# Mutating a minibinder against an isochorismatase-like protein

The starting design is a 93-residue helical minibinder set against an isochorismatase-like domain-containing protein from Bacillota. All structures and binding outcomes here come from computation, not measurement.

Target sequence: MKVALLIVDMQKGCREETPCKSAFDSSVEYINEISQYFRKKNYPVVIIKDVEVGSPGSEEFECVDALAISDNDIVIHKQHCNAFWETELDNVLKNERIDGIIVSGFAAEHCVLFTYNGARERGYNVFLLQNGIAGLDEEEIRRIQLLRPIVNYQALEYFL

Starting binder sequence: GKIELTEEERELLNSDLAIRVYAAISTLIRRKLKVDLKDEENEKLVEAFIRILKEKDEEAIKSLIKALFSSFGVEISEEELEEIVEAVLKVRQ

Here is the predicted structure of the unmutated complex.
Amino acid sequence: MKVALLIVDMQKGCREETPCKSAFDSSVEYINEISQYFRKKNYPVVIIKDVEVGSPGSEEFECVDALAISDNDIVIHKQHCNAFWETELDNVLKNERIDGIIVSGFAAEHCVLFTYNGARERGYNVFLLQNGIAGLDEEEIRRIQLLRPIVNYQALEYFL
Amino acid sequence: GKIELTEEERELLNSDLAIRVYAAISTLIRRKLKVDLKDEENEKLVEAFIRILKEKDEEAIKSLIKALFSSFGVEISEEELEEIVEAVLKVRQ
Repeated sequence: MKVALLIVDMQKGCREETPCKSAFDSSVEYINEISQYFRKKNYPVVIIKDVEVGSPGSEEFECVDALAISDNDIVIHKQHCNAFWETELDNVLKNERIDGIIVSGFAAEHCVLFTYNGARERGYNVFLLQNGIAGLDEEEIRRIQLLRPIVNYQALEYFL
Repeated sequence: GKIELTEEERELLNSDLAIRVYAAISTLIRRKLKVDLKDEENEKLVEAFIRILKEKDEEAIKSLIKALFSSFGVEISEEELEEIVEAVLKVRQ
């Protein structure tokens, strides 16, 4: 299986919005460890930024400084919760011959959920990244991880 | 996780179906517990899953799956067991 990591909306405006800042910051560190692994394996890392978070050019639109980004990462802007809707995401993933997707980022109850479903509907094998999900409510973070397939760091090193 | 894998084991785990079956087992355990697994628990689950995939005898597979769920303090129904056994056997095809 060739996989891509999606990092959804880990933007400064999102961190400012959430009362769960500790969970947000913790998820960034976990995402960084996994994205480094993906880059070493030559699996794509896709940075997704929502143009409704601030506006392009604003500080709020920028990803949090702590998020590790490489020059070779793919950057996609979106204007809907579903990162596939009216973006080049599906075309980019098909061109990379991706058949599995690991979704991470913000927010569990919004863009992460909608992007997870968008990927499922397009025929991908889709998983959430355990501990790589942030949100507005810790219970919603817990709920999405219990109700959806997840992958953890221990599994990734053996399967991918 | 420092499980040493043979080349055959690596190929078995690299199938598209293997990670999906692993994730399904993990999801069922986590739903029965109503909590996520800690890193050490995830590692033990991977170890047990590899043992299950290596087993060729169906009755032994059933026993290993029951032992896995019991080790987490949860029970598995006969219907759930049959579904997991079928999924495990398909990974080997």

The binder sits mainly on the target's C-terminal stretch. Its Ile3, Leu5, Leu13, Val46 and Phe49 gather around target Tyr158 and Phe159. On the binder's second helix, Asp16 meets target Met1, Ile19 and Ala23 touch Phe127, and Tyr22 rests on Ala155 and Phe159. Binder Arg30 and Arg31 hydrogen-bond to the target backbone from Gln145 to Leu147. Every mutation below is in the binder and is made on the current lead, initially this design.

Step 1. The Lys34Asn, Asp36Leu mutant shows enhanced predicted binding. Both positions lie in a loop. Lys34 only grazes target Leu146, whereas Asn34 hydrogen-bonds to Arg142 through both backbone and side chain. Leu36 trades the aspartate's hydrogen bond to target Gln145 for packing against Gln145 and Leu146, a reasonable match for a partly nonpolar surface. Binder Arg31 loses its bonds to the target backbone, while Arg30 adds one. Either mutation could supply the gain, and both are carried forward.

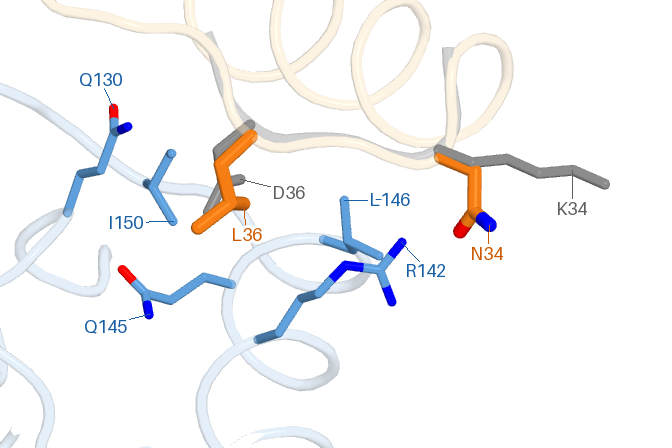
Binder Asp36Leu and Lys34Asn near target Arg142, Gln145 and Leu146, with old side chains gray, new ones orange and target residues blue. Here and below, any dashes link polar atoms that lie close in one sampled model; only those that persist from model to model count as bonds in the text.

Step 2. Thr27Ile with Val35Ile, compared with the current lead, is predicted to preserve affinity. Ile27, in the second helix, settles against target Pro149, which threonine scarcely reaches. In the loop, Ile35 stays as remote from target Arg142 and Leu146 as valine. Small gains may be offset by losses elsewhere, including Asn34's side-chain bond. The lead is unchanged.

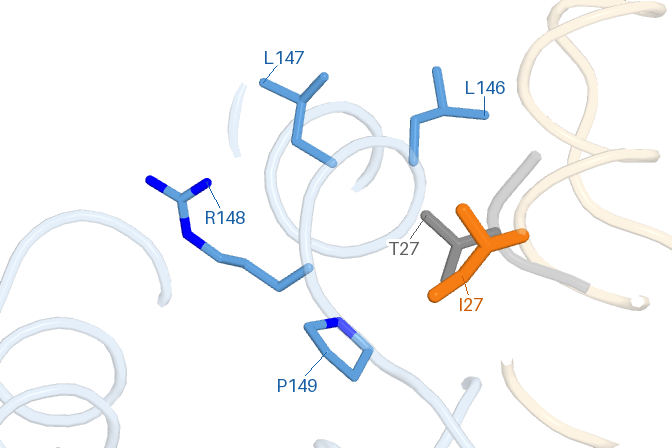
Binder Thr27Ile beside target Leu146, Leu147, Arg148 and Pro149.

Step 3. Ala18Ser leaves predicted binding flat against the current lead. Serine brings this second-helix position into closer contact with target Phe159 but makes no hydrogen bond to the target. A small hydroxyl probably offers the ring little, and Ala18 stays.

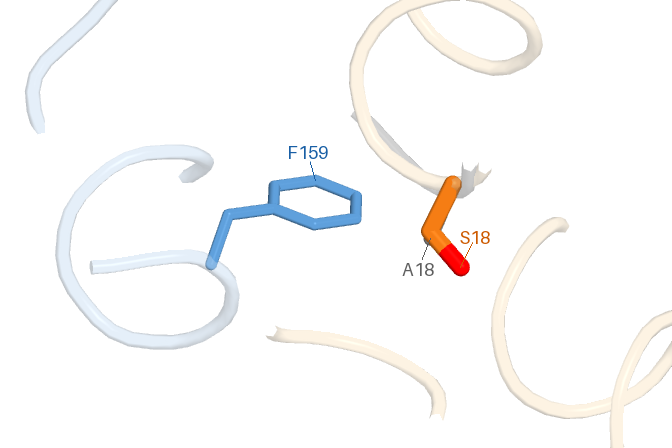
Binder Ala18Ser next to target Phe159.

Step 4. Modeled next are Leu5Tyr and Asp16Glu, which appear to impair binding severely. Tyr5, in the N-terminal loop, lies against target Tyr158 as leucine does. Asp16 touches target Met1 and bonds to its backbone, close to the like-charged Asp99; Glu16 instead touches and bonds to Asn125. Losing Met1 or crowding position 5 might matter, but the contacts do not explain so large a drop. Neither mutation is kept.

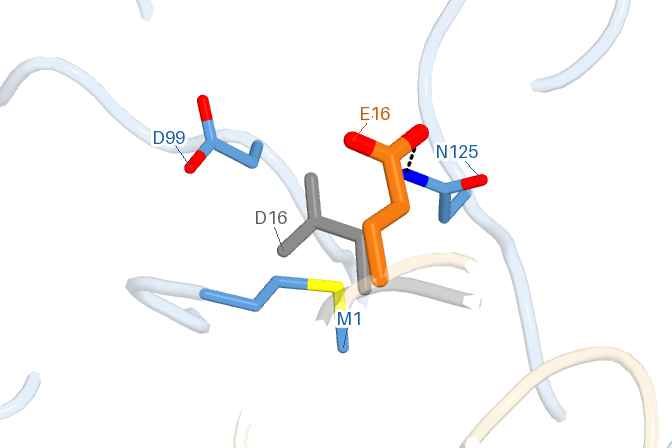
Binder Asp16Glu with target Met1, Asp99 and Asn125.

Step 5. Incorporating Asp16Trp and Asn42Gln is not expected to alter affinity. Tryptophan spreads across target Met1, Val3, Gly100, Asn125 and Phe127, and hydrogen-bonds to Asp99. In the third helix, Gln42 retains the bond to target Gln130 but gives up asparagine's bond to Asn152 and its contact with Gln154. The two effects may cancel, or both may be small. The current lead stands.

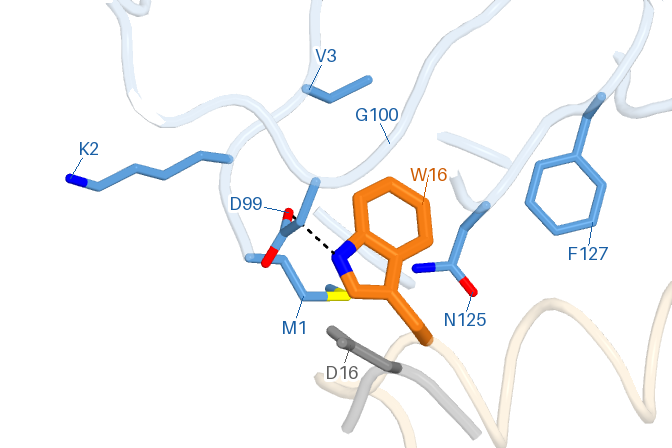
Binder Asp16Trp among target Met1, Val3, Asp99, Gly100, Asn125 and Phe127.

Step 6. The Ile19Tyr form is predicted to grip the target about as tightly as the current lead. Tyrosine keeps isoleucine's contacts with target Met1, Phe127 and Phe159, loses Val151, and hydrogen-bonds to the Phe159 backbone. This hydrophobic patch seems to accept a ring without rewarding it, so Ile19 remains.

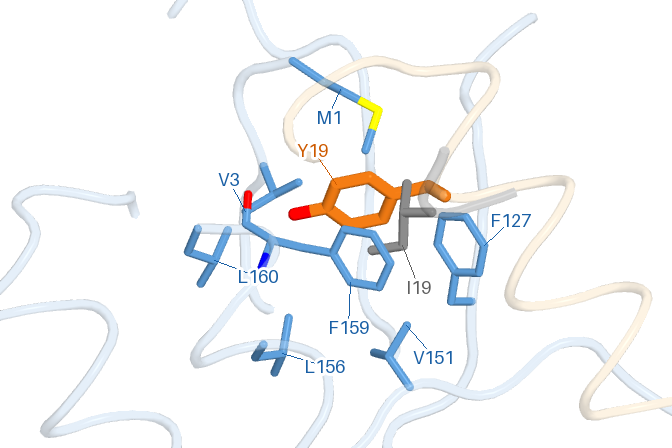
Binder Ile19Tyr amid target Met1, Phe127, Val151 and Phe159.

Step 7. The Ala23Asp, Leu36Pro mutant shows diminished predicted binding. Asp23 keeps alanine's contact with target Phe127, adds Pro149 and bonds to the Ile150 backbone, but places a charge in nonpolar surroundings. Pro36 leaves target Gln145 and Leu146 for Arg142, and it restricts the loop's backbone. Either change could be responsible, and both are dropped.

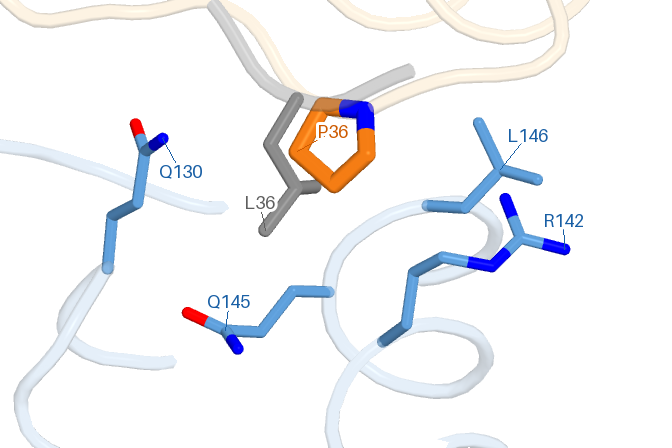
Binder Leu36Pro near target Arg142, Gln145 and Leu146.

Step 8. Asp16Ser is predicted to preserve the current lead's affinity. Serine still touches target Met1, but both the bond to its backbone and the like-charge pairing with Asp99 disappear. Removing the charge is apparently not enough to help, at least when that bond goes with it. The mutation is set aside.

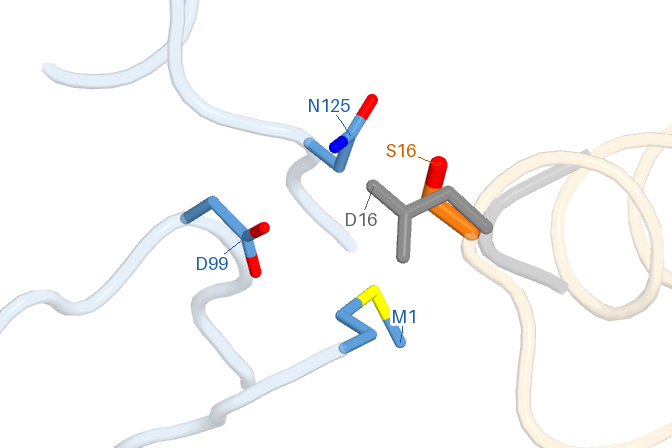
Binder Asp16Ser with target Met1, Asp99 and Asn125.

Step 9. Ile19Arg brings predicted binding down relative to the current lead. Like tyrosine, arginine touches target Met1, Phe127 and Phe159, loses Val151 and bonds to the Phe159 backbone. Since tyrosine is tolerated with those same contacts, the likely cost is burying a charge in a hydrophobic patch. Ile19 is retained.

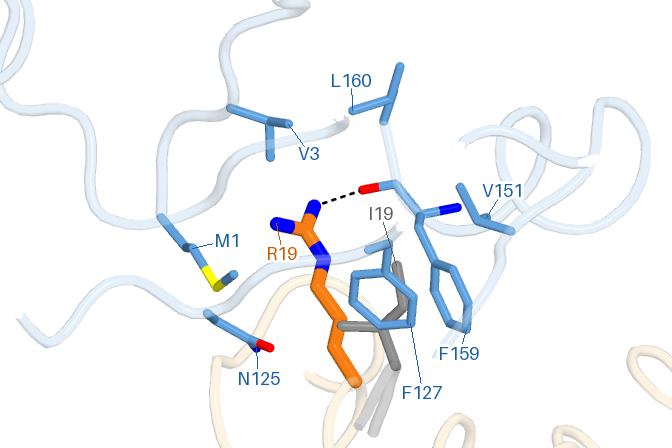
Binder Ile19Arg amid target Met1, Phe127, Val151 and Phe159.

Step 10. Here the model carries Ile3Leu and Asp16Ile, which appear to enhance binding. Leu3, in the N-terminal loop, repeats isoleucine's packing and backbone hydrogen bond with target Tyr158. Ile16 sheds the charge near target Asp99 and the bond to Met1, and lies against Met1, Asn125 and Phe127. Binder Arg20 also reaches Phe127. Compact nonpolar packing at position 16 is a plausible explanation, though Leu3 may contribute. Both mutations enter the current lead.

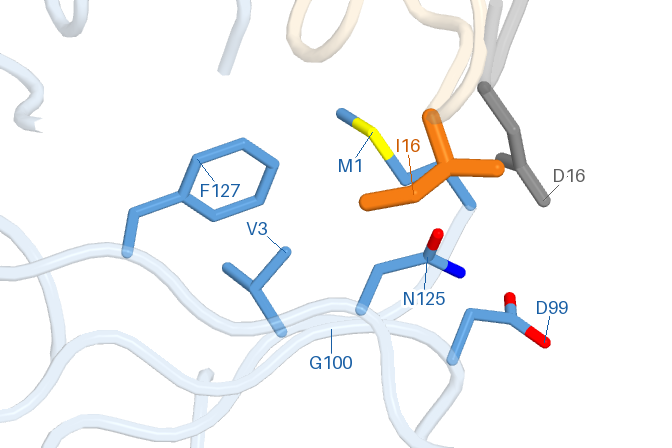
Binder Asp16Ile near target Met1, Asp99, Asn125 and Phe127.

Step 11. Incorporating Arg31Ile and Asp39Ser is expected to reduce affinity sharply. In the current lead, Arg31 bonds to the target Leu147 backbone, and Asp39, in the third helix, bonds to Tyr30 and Gln154. Isoleucine cannot donate a side-chain hydrogen bond, and serine has less reach than aspartate. The mutant has no reliable modeled placement, so its contacts are unknown and the loss cannot be assigned to either change. Both are discarded.

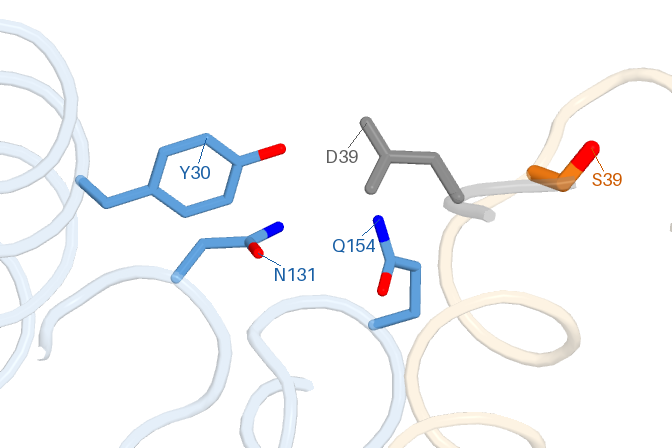
Binder Asp39Ser, laid onto the earlier design's pose, with target Tyr30, Asn131 and Gln154.

Step 12. The Tyr22Gly, Ile50Glu form is predicted to hold the target far less tightly. Tyr22 bonds to target Asn152 and covers Ala155 and Phe159, while Ile50, in the third helix, leans on Tyr158. Glycine removes a ring and tends to loosen helices, and glutamate replaces a nonpolar contact with a charge. Either could explain why no convincing complex emerges. The lead stays as it is.

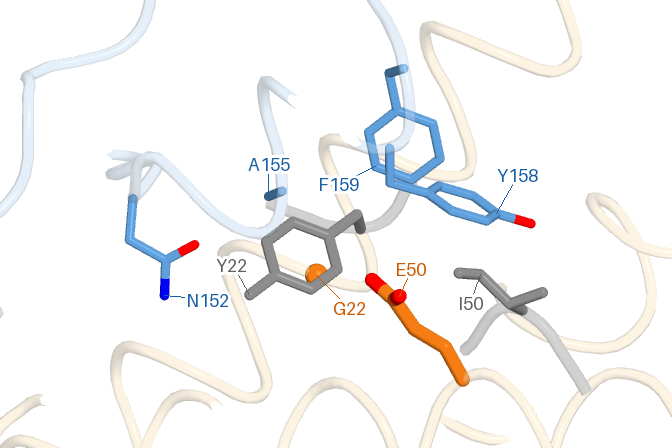
Binder Tyr22Gly and Ile50Glu with target Asn152, Ala155, Tyr158 and Phe159.

Step 13. The Arg30Lys mutant shows enhanced predicted binding. Lysine keeps arginine's hydrogen bonds to the target backbone at Gln145 and Arg148 and its contact with Ile150, and adds packing against Leu146. Its slimmer tip may fit better here while still offering a positive charge to backbone carbonyls. This single mutation joins the current lead.

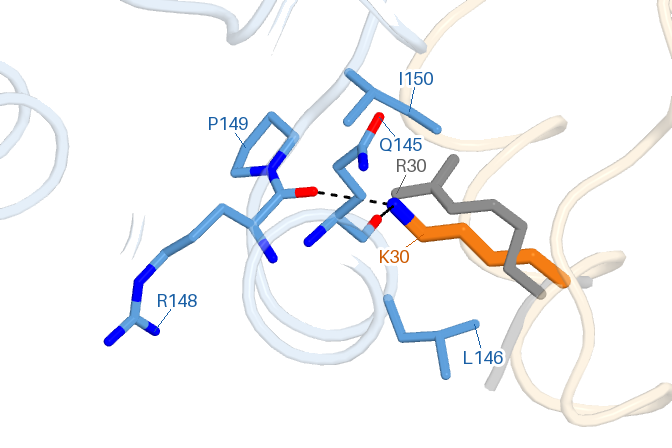
Binder Arg30Lys near target Gln145, Leu146, Arg148 and Ile150.

Step 14. Tyr22Gly alone, compared with the current lead, is predicted to reduce affinity greatly. The tyrosine now spans target Val151, Asn152, Ala155 and Phe159, and without it the binder again cannot be placed with confidence. Glycine here is thus sufficient for the loss, probably through missing packing, a weakened helix or both. It is not adopted.

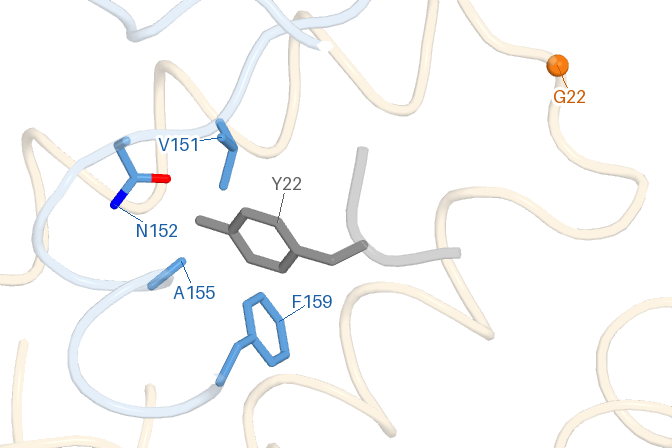
Binder Tyr22Gly, laid onto the earlier design's pose, with target Val151, Asn152, Ala155 and Phe159.

Step 15. Tyr22Phe leaves predicted binding level with the current lead. Phenylalanine stays on target Ala155 and Phe159 but loses contact with Val151 and Asn152, including the hydrogen bond. Binder Asn42 bonds to Asn152 instead. Read alongside glycine, this suggests that the ring matters more than its hydroxyl. Tyr22 is kept.

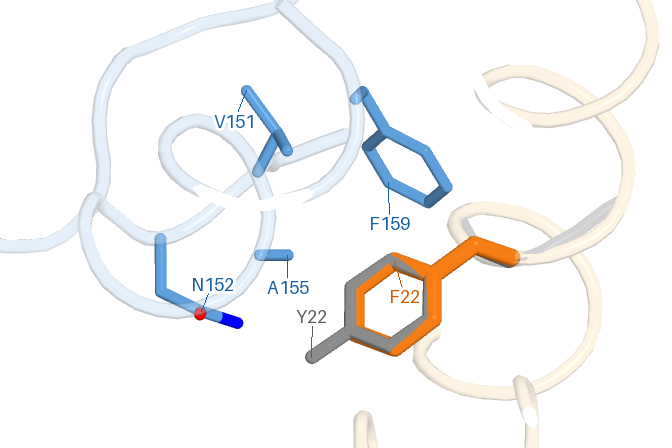
Binder Tyr22Phe beside target Val151, Asn152, Ala155 and Phe159.

The best design overall is the lead from step 13, carrying Ile3Leu, Asp16Ile, Arg30Lys, Lys34Asn and Asp36Leu. Its interface is confidently modeled, and it is predicted to bind far better than the starting design.

Final binder sequence: GKLELTEEERELLNSILAIRVYAAISTLIKRKLNVLLKDEENEKLVEAFIRILKEKDEEAIKSLIKALFSSFGVEISEEELEEIVEAVLKVRQ

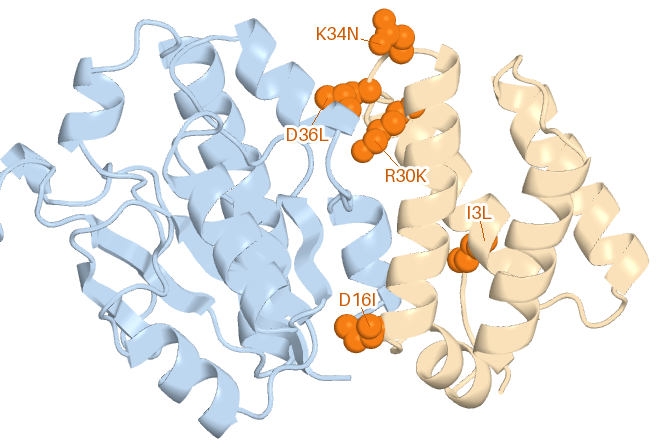
The final complex, with the target pale blue, the binder pale orange and side chains that differ from the start as orange spheres.

For this target, the predictions favor nonpolar cover over Met1, Phe127, Ala155, Tyr158 and Phe159. That means an aromatic ring at binder position 22, an uncharged hydrophobic side chain at 19, and aliphatic residues at 3, 5 and 50 around target Tyr158. Isoleucine at 16 is favored in combination with Leu3.

Along target Arg142 to Ile150, the predictions favor lysine over arginine at binder position 30, and the pairing of Asn34 with Leu36. Binder Arg31 and Asp39 are worth keeping, although they are only tested together.

The clearest things to avoid are glycine at 22 and arginine at 19. The pairs Leu5Tyr with Asp16Glu and Ala23Asp with Leu36Pro are also disfavored. Extra contacts alone do not reliably improve predicted binding; the side chain's chemistry has to suit the surface it covers.